Editing a nanobody against a helix-hairpin-helix protein, design by design

The target is the helix-hairpin-helix domain-containing protein from an Alphaproteobacteria bacterium, and the binder is a nanobody. Both chains are numbered sequentially from their first residue.

Target sequence: MNVGRVILFSLALGAAGLPQWAAAAPAQTATKKIVDINSASESDLEQLQGIGPMMAKKIIQGRPYKGRDELVRRKIIPASAYGPIKDHVIARHST

Starting nanobody: QVQLVESGGGLVQAGGSLRLSCAASGSLSSSDIMGWYRQAPGKQRELVAAISRSGLTLYADSVKGRFTLSRDNAKNTVYLQMNSLKPEDTAVYYCNVYDEKDYWGQGTQVTVSS

The two are predicted to dock like this:
């Protein structure tokens, strides 16, 4: 008989007034954009999965890129970091 | 080898709309990015819009709010809905697929008359 657990349950009806505001953003909003590795800010680069401040700086220092694959081919980032972001980046021609 | 078939260009009055489509055939990876570039006479080719397989997009500032890019992954086809067209949108529009290398369509003329 787990009397203590009953207390938890009653008050966790949960749907009421909880910060659904934080979670209730419409599922279709805030879709992340494709990031252009030739022009994006350091902070935008850091939003890419697995890209920290040091990698973001290395990406900026290696500009320009002719293609996103240069991130790995020129050893700007490790191959393990490239796979997760591959579909989220482009190297647009900015000239 | 990837082949691109563009359609939907033409002549339209300012304020009008056009819908471009581009169907890709051939072998594409699961990481391809499709989109549209345009080139007006005497200008450099510029990105208009790009879309990933998961639906992430990027638009040129000059077209935001007027153009909408969508994609049908089952057909490997992208659609560019172009609304509120202006004479400065006049250009050759090129379908682009990036998948380890760039693939380009032959281009379709869009002409917006005032």
């Amino acid at each position: 008989m787990n009397v203590g657990r009953v207390i938890l349950f009653s008050l966790a009806l949960g749907a009421a007034g909880l910060p659904q505001w934080a979670a209730a953003a419409p599922a279709q909003t805030a879709t992340k954009k494709i990031v252009d590795i030739n022009s994006a800010s350091e902070s935008d680069l850091e939003q890419l999965q697995g890209i920290g401040p040091m990698m973001a700086k290395k990406i900026i220092q290696g500009r320009p890129y002719k293609g996103r694959d240069e991130l790995v081919r020129r050893k700007i980032i490790p191959a393990s970091a490239y796979g997760p972001i591959k579909d989220h980046v482009i190297a647009r021609h900015s000239t | 080898q990837v082949q691109l078939v563009e359609s939907g260009g033409g002549l339209v009055q300012a304020g009008g709309s056009l819908r471009l489509s581009c169907a890709a055939s051939g072998s594409l990876s699961s990481s391809d990015i499709m989109g549209w570039y345009r080139q007006a006479p005497g200008k450099q080719r510029e990105l208009v819009a790009a879309i990933s397989r998961s639906g992430l997009t990027l638009y040129a500032d000059s077209v935001k709010g007027r153009f909408t890019l969508s994609r049908d992954n089952a057909k490997n086809t992208v659609y560019l809905q172009m609304n509120s067209l202006k004479p400065e949108d006049t250009a050759v529009y090129y379908c682009n697929v990036y998948d380890e290398k760039d693939y380009w369509g032959q281009g379709t003329q869009v002409t917006v008359s005032s």

Nothing here has been measured in a lab: the structures are computed, and each effect is called from a structure prediction model's own scoring of the interface, so whether any of these designs really binds is unknown.

The first design makes two edits in the binder's second CDR loop: asparagine in place of Gly55 and tryptophan in place of Leu58. Gly55 has no steady contact with the target, while Leu58 lightly touches the target's Ile34, Asp36 and Ile90. Against the starting nanobody, the pair is predicted to strongly destabilize the complex, and the start remains the running best. The model finds no placement it trusts, so there are no new contacts to read. A large, rigid ring may be hard to fit at 58, but the pair doesn't separate the two edits.

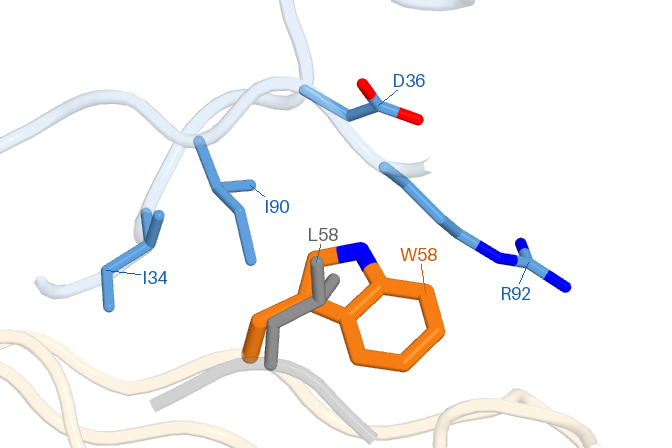
Close-up of tryptophan in place of Leu58, with the old side chain gray, the new one orange, and the target's Ile34, Asp36, Ile90 and Arg92 blue. Each close-up shows one of several predicted models, with close polar atoms joined by dashes; the text follows the consensus of the predictions, so the two can differ.

The next design puts glycine in place of Arg53, which has no steady contact, and tyrosine in place of Leu58, with its light touches on Ile34, Asp36 and Ile90. It ranks far worse than the running best, which stays unchanged. Again the predicted interface is too uncertain to interpret. Tyrosine's bulky ring could be a poor swap for leucine beside two isoleucines, though the loss of Arg53 may matter too.

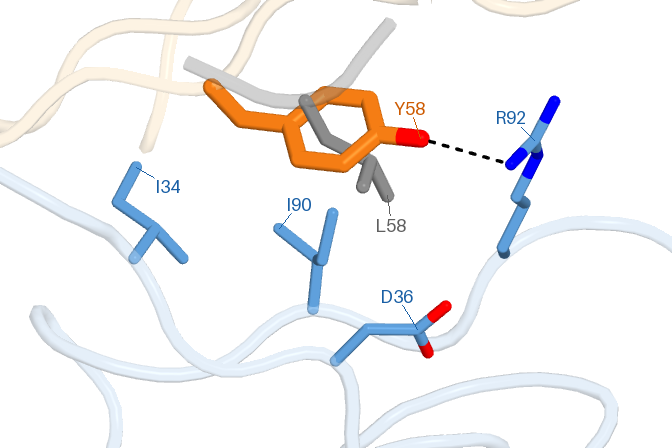
Close-up of tyrosine in place of Leu58, near the target's Ile34, Asp36, Ile90 and Arg92.

Now two conservative edits in the same loop: valine in place of Ile51, which only grazes the target's Ile34, and isoleucine in place of Leu56, which lies against Lys32, Lys33 and His88. The pair is computed to be unfavorable, and the running best stands. Yet Val51 still grazes Ile34, and Ile56 keeps all of leucine's neighbors and adds Ile34. The contacts don't explain the drop.

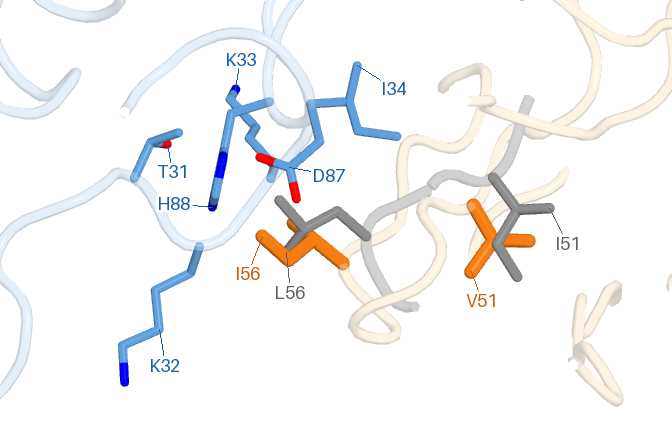
Close-up of isoleucine in place of Leu56 and valine in place of Ile51, with the target's Thr31, Lys32, Lys33, Ile34, Asp87 and His88.

The next edit stands alone: arginine in place of Leu58, the residue lightly touching Ile34, Asp36 and Ile90. It is predicted to be tolerated, with about the same ranking as the running best, so it isn't carried forward. Arg58's side chain hydrogen-bonds to the backbone of Ile34 and lies against that residue. Elsewhere, the binder's Tyr37 and Asn96 gain hydrogen bonds to the target's Arg92, and Asp102 gains a salt bridge with it, while Gln44 loses its packing on Thr95. Why these gains bring no net benefit isn't clear from the contacts.

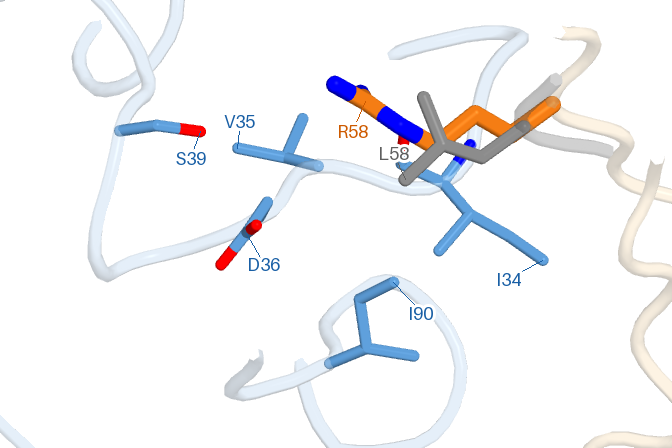
Close-up of arginine in place of Leu58, with the target's Ile34, Val35, Asp36, Ser39 and Ile90.

This design pairs valine in place of Ala50, which brushes Ile34 and Ile90, with phenylalanine in place of Tyr98. Tyr98, in the third CDR loop, packs against the target's Arg68 and hydrogen-bonds to Asp69. The predicted effect is negative, and the running best is kept. Val50 settles against Ile90, and Phe98 still packs on Arg68 but, lacking a hydroxyl, has lost the bond to Asp69. Gln44 also lets go of Thr95. The lost hydrogen bond may contribute, but the pair can't show how much.

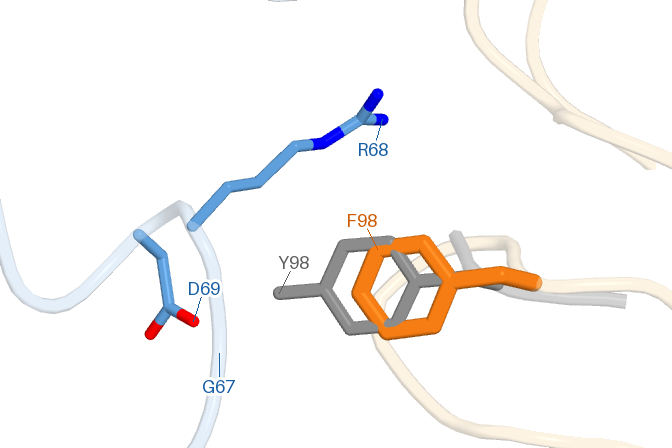
Close-up of phenylalanine in place of Tyr98, with the target's Gly67, Arg68 and Asp69.

Next come phenylalanine in place of Ala50, which brushes Ile34 and Ile90, and histidine in place of Ser52, which packs on Ile34. Together they are predicted to be severely damaging, and neither is kept. The model offers no reliable pose. Both new side chains are much larger than the old ones, so crowding near Ile34 is a plausible cause, from either edit or both.

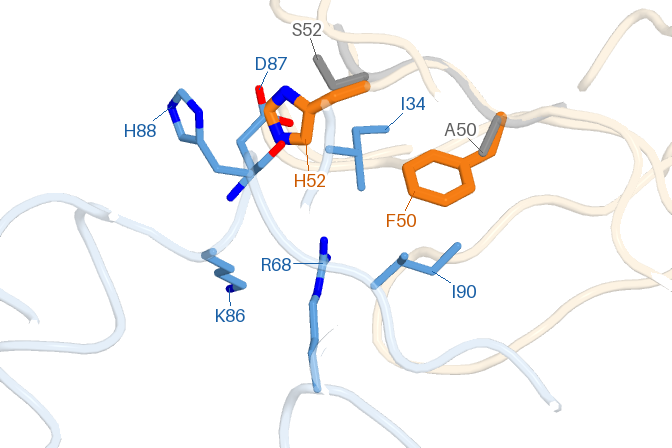
Close-up of histidine in place of Ser52 and phenylalanine in place of Ala50, laid onto the earlier design's pose, with the target's Ile34, Arg68, Lys86, Asp87, His88 and Ile90.

Here a single edit places arginine in place of Tyr98, giving up the packing on Arg68 and the hydrogen bond to Asp69. The design ranks worse, and the running best doesn't change. No dependable contacts are predicted for Arg98. The likely problem is charge: a positive side chain now faces the target's own positive Arg68.

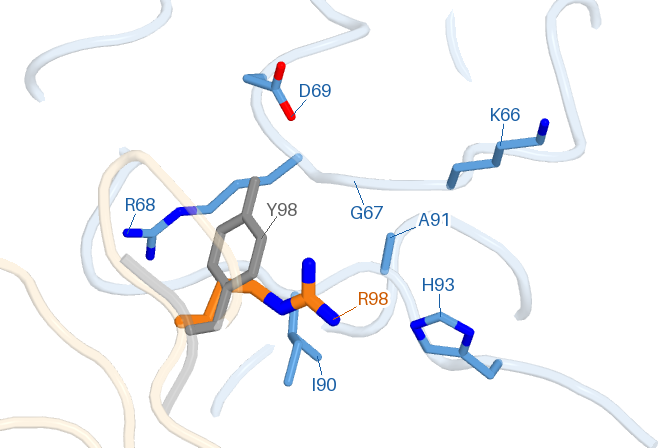
Close-up of arginine in place of Tyr98, with the target's Lys66, Gly67, Arg68, Asp69, Ile90, Ala91 and His93.

The following design uses threonine in place of Ser31 and leucine in place of Ile51. Ser31, in the first CDR loop, hydrogen-bonds to Arg68 through its backbone and packs on Lys86; Ile51 just grazes Ile34. The pair is predicted to destabilize the complex and is dropped. Thr31 keeps both of serine's contacts and adds Asp87, and Leu51 grazes Ile34 as before. Gln44 loses its packing on Thr95, but nothing at the edited positions accounts for the result.

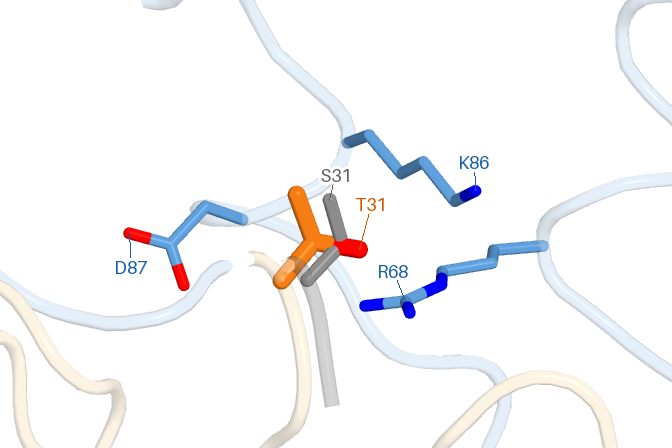
Close-up of threonine in place of Ser31, with the target's Arg68, Lys86 and Asp87.

Another single edit: tyrosine in place of Ile33, a first-loop residue that packs on the target's Ile34. It is computed to be highly unfavorable, so Ile33 stays in the running best. The model no longer commits to an interface. Tyrosine is larger and more polar than isoleucine, which probably suits this greasy contact less well.

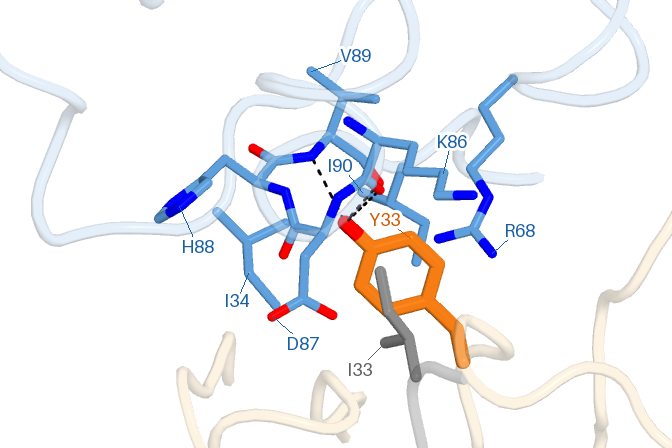
Close-up of tyrosine in place of Ile33, with the target's Ile34, Arg68, Lys86, Asp87, His88, Val89 and Ile90.

This design combines aspartate in place of Ser31, with its backbone bond to Arg68 and packing on Lys86, and isoleucine in place of Thr57, which shares a backbone-to-backbone hydrogen bond with Ile34. It ranks worse than the running best and is set aside. An acid near Lys86 and Arg68 might sound attractive, but the predicted pose is too unsure to show what goes amiss, or at which position.

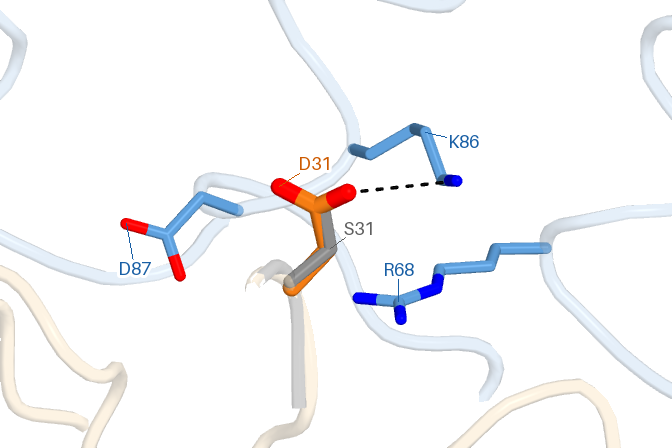
Close-up of aspartate in place of Ser31, with the target's Arg68, Lys86 and Asp87.

Isoleucine in place of Leu56 returns, this time by itself; the leucine packs on Lys32, Lys33 and His88. The edit is predicted to be damaging, and Leu56 remains. Ile56 again keeps those neighbors and adds Ile34, while the binder's Glu100 gains a salt bridge with Arg68 and a hydrogen bond to Tyr82. More contacts, then, but a poorer ranking, for reasons the contacts don't reveal.

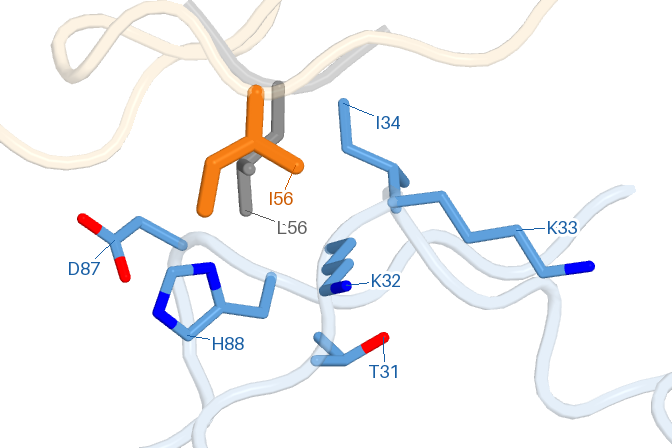
Close-up of isoleucine in place of Leu56, with the target's Thr31, Lys32, Lys33, Ile34, Asp87 and His88.

Two third-loop edits come next: phenylalanine in place of Tyr98, which packs on Arg68 and bonds to Asp69, and glutamate in place of Asp102, which has no steady contact. The pair is predicted to stabilize the complex by a large margin, and both edits enter the running best. Phe98 packs on Gly67 and Arg68, and Glu102 packs on His93 and hydrogen-bonds to it. Ile33 also gains contact with Asp87, and Leu58 with Ile90. Glutamate's extra length may be what lets it reach His93, though the two edits are not tested apart.

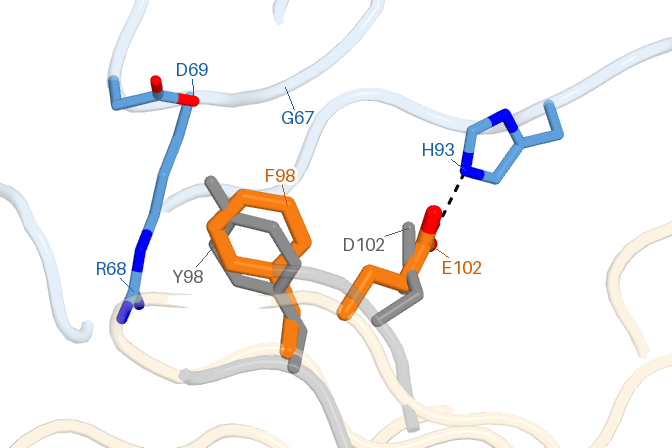
Close-up of phenylalanine in place of Tyr98 and glutamate in place of Asp102, with the target's Gly67, Arg68, Asp69 and His93.

On that background, serine goes in place of Asp32, a first-loop residue lightly touching Arg68. The edit is predicted to be advantageous, and Ser32 joins the running best. Its contact is the same light touch on Arg68. Removing an acid near an arginine isn't an obvious gain, and the contacts don't explain it.

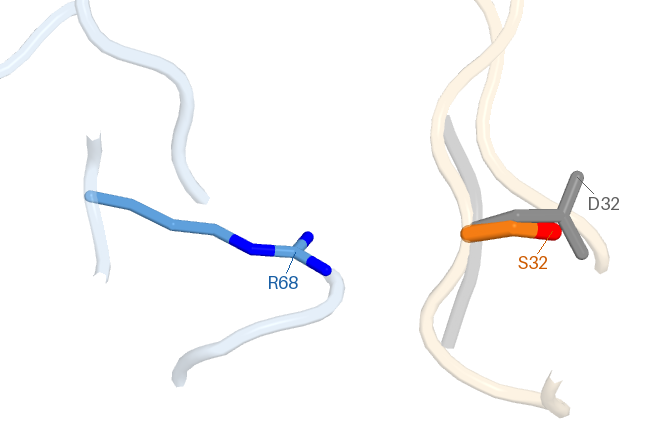
Close-up of serine in place of Asp32, with the target's Arg68.

The next design has aspartate in place of Ser31 and tyrosine in place of Arg53. Ser31 now packs on Asp87 as well as Lys86, besides its backbone bond to Arg68; Arg53 has no steady contact. The predicted effect is strongly negative, and both edits are dropped. With no trustworthy pose, the blame can't be divided.

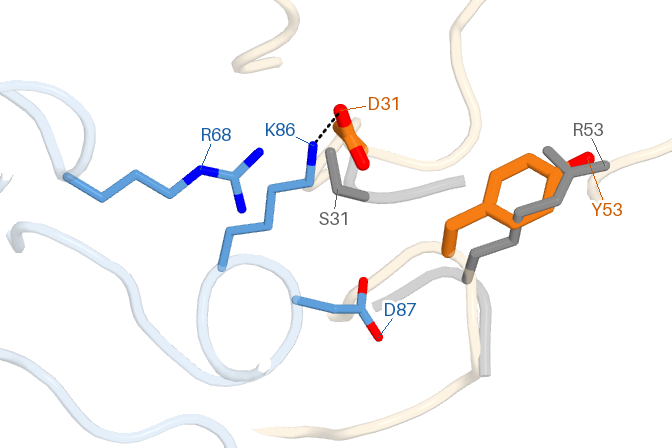
Close-up of aspartate in place of Ser31, from the design that also has tyrosine in place of Arg53, with the target's Arg68, Lys86 and Asp87.

Aspartate in place of Ser31 is then tried alone, against the same contacts with Arg68, Lys86 and Asp87. It is computed to be unfavorable, and serine stays. Asp31 keeps the backbone bond to Arg68 and the packing on Lys86, and even forms a salt bridge with Lys86. But it also sits close to Asp87, and repulsion between the two acids may outweigh that gain.

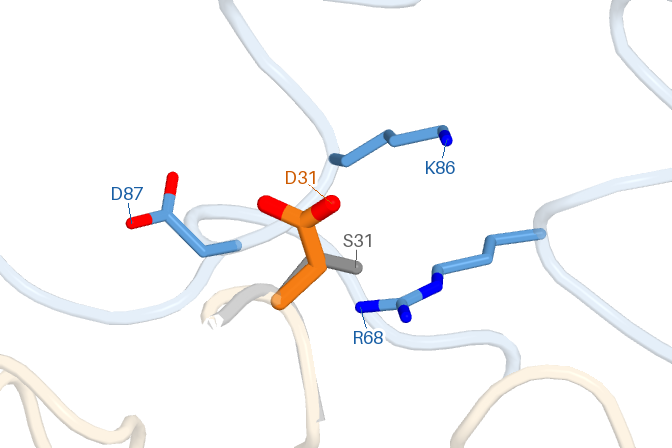
Close-up of aspartate in place of Ser31 as a lone edit, with the target's Arg68, Lys86 and Asp87.

This design restores aspartate in place of Ser32, which lightly touches Arg68, and puts asparagine in place of Leu58, which now packs on Ile34 and Ile90. It ranks far worse, and the running best is untouched. The model gives no firm pose. Polar asparagine is probably a weak partner for two isoleucines, but the change at 32 may share the blame.

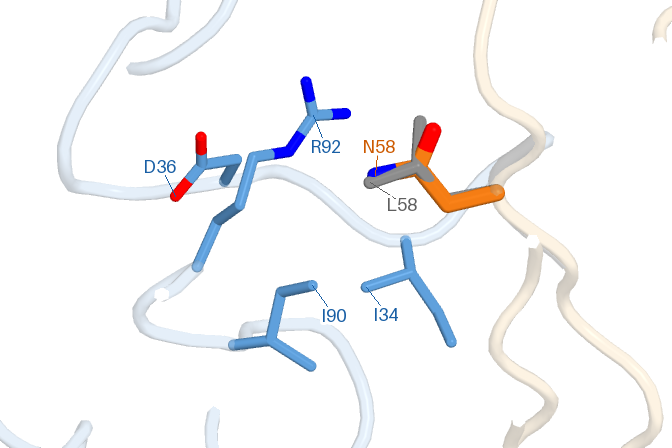
Close-up of asparagine in place of Leu58, laid onto the earlier design's pose, with the target's Ile34, Asp36, Ile90 and Arg92.

Here aspartate goes in place of Phe98, which packs on Gly67 and Arg68, and proline in place of Lys101, which has no steady contact. The pair is predicted to be advantageous, and both edits are carried forward. Asp98 forms a salt bridge with Arg68 and a backbone hydrogen bond to it. The neighboring Glu100 also forms a salt bridge with Arg68 and packs on Arg68 and Asp69, while Pro101 still touches nothing steadily. Opposite charges meeting at Arg68 are the likely reason, though proline's share is unknown.

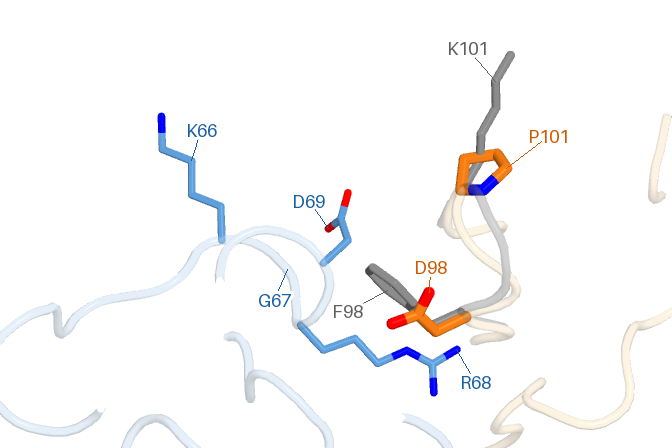
Close-up of aspartate in place of Phe98 and proline in place of Lys101, with the target's Lys66, Gly67, Arg68 and Asp69.

That design is the best overall. It differs from the start by Ser32, Asp98, Pro101 and Glu102, and is predicted to be far better than the starting nanobody.

Final nanobody: QVQLVESGGGLVQAGGSLRLSCAASGSLSSSSIMGWYRQAPGKQRELVAAISRSGLTLYADSVKGRFTLSRDNAKNTVYLQMNSLKPEDTAVYYCNVDDEPEYWGQGTQVTVSS

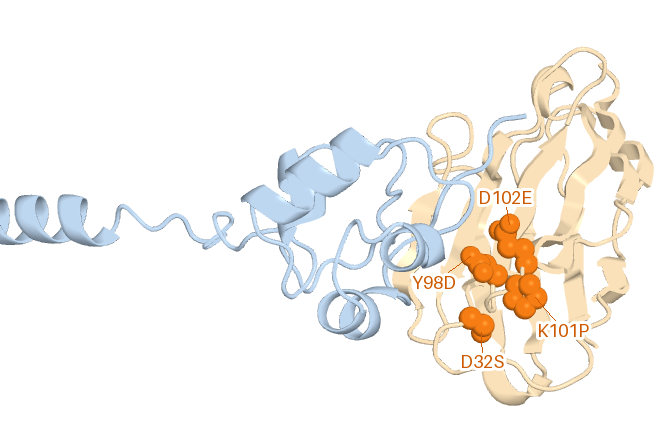
The whole final complex, with the target pale blue, the binder pale orange, and the side chains that differ from the start as orange spheres.

What does this target want from a binder? The predictions favor acids in the third loop, facing the target's Arg68 and His93. Asp98 and Glu100 both pair with Arg68, and Glu102 bonds to His93. Arginine at 98 is predicted to be damaging even as a lone edit. The gains at 98 and 102 came in pairs, so their separate shares remain open.

Around the target's Ile34 and Ile90, they favor greasy side chains of modest size. Ile33 is best left alone, since tyrosine there costs a lot. Leu58 suits the spot; arginine is tolerated, while tryptophan, tyrosine and asparagine appear only in pairs that rank far worse. Leu56, against Lys32 and His88, is preferred over isoleucine, for no visible reason. Small residues at 50 and 52 look prudent, although the larger ones were only tried in pairs.

In the first loop, serine is favored at 31, where aspartate meets the target's Asp87, and at 32, where the benefit is unexplained. Thr57 holds Ile34 through its backbone, and its only replacement came in a losing pair. Finally, Tyr37, Gln44, Arg45, Leu47 and Trp104 line the target's tail from Arg92 to Thr95. None of them was edited, so keeping them is the cautious choice rather than a tested one.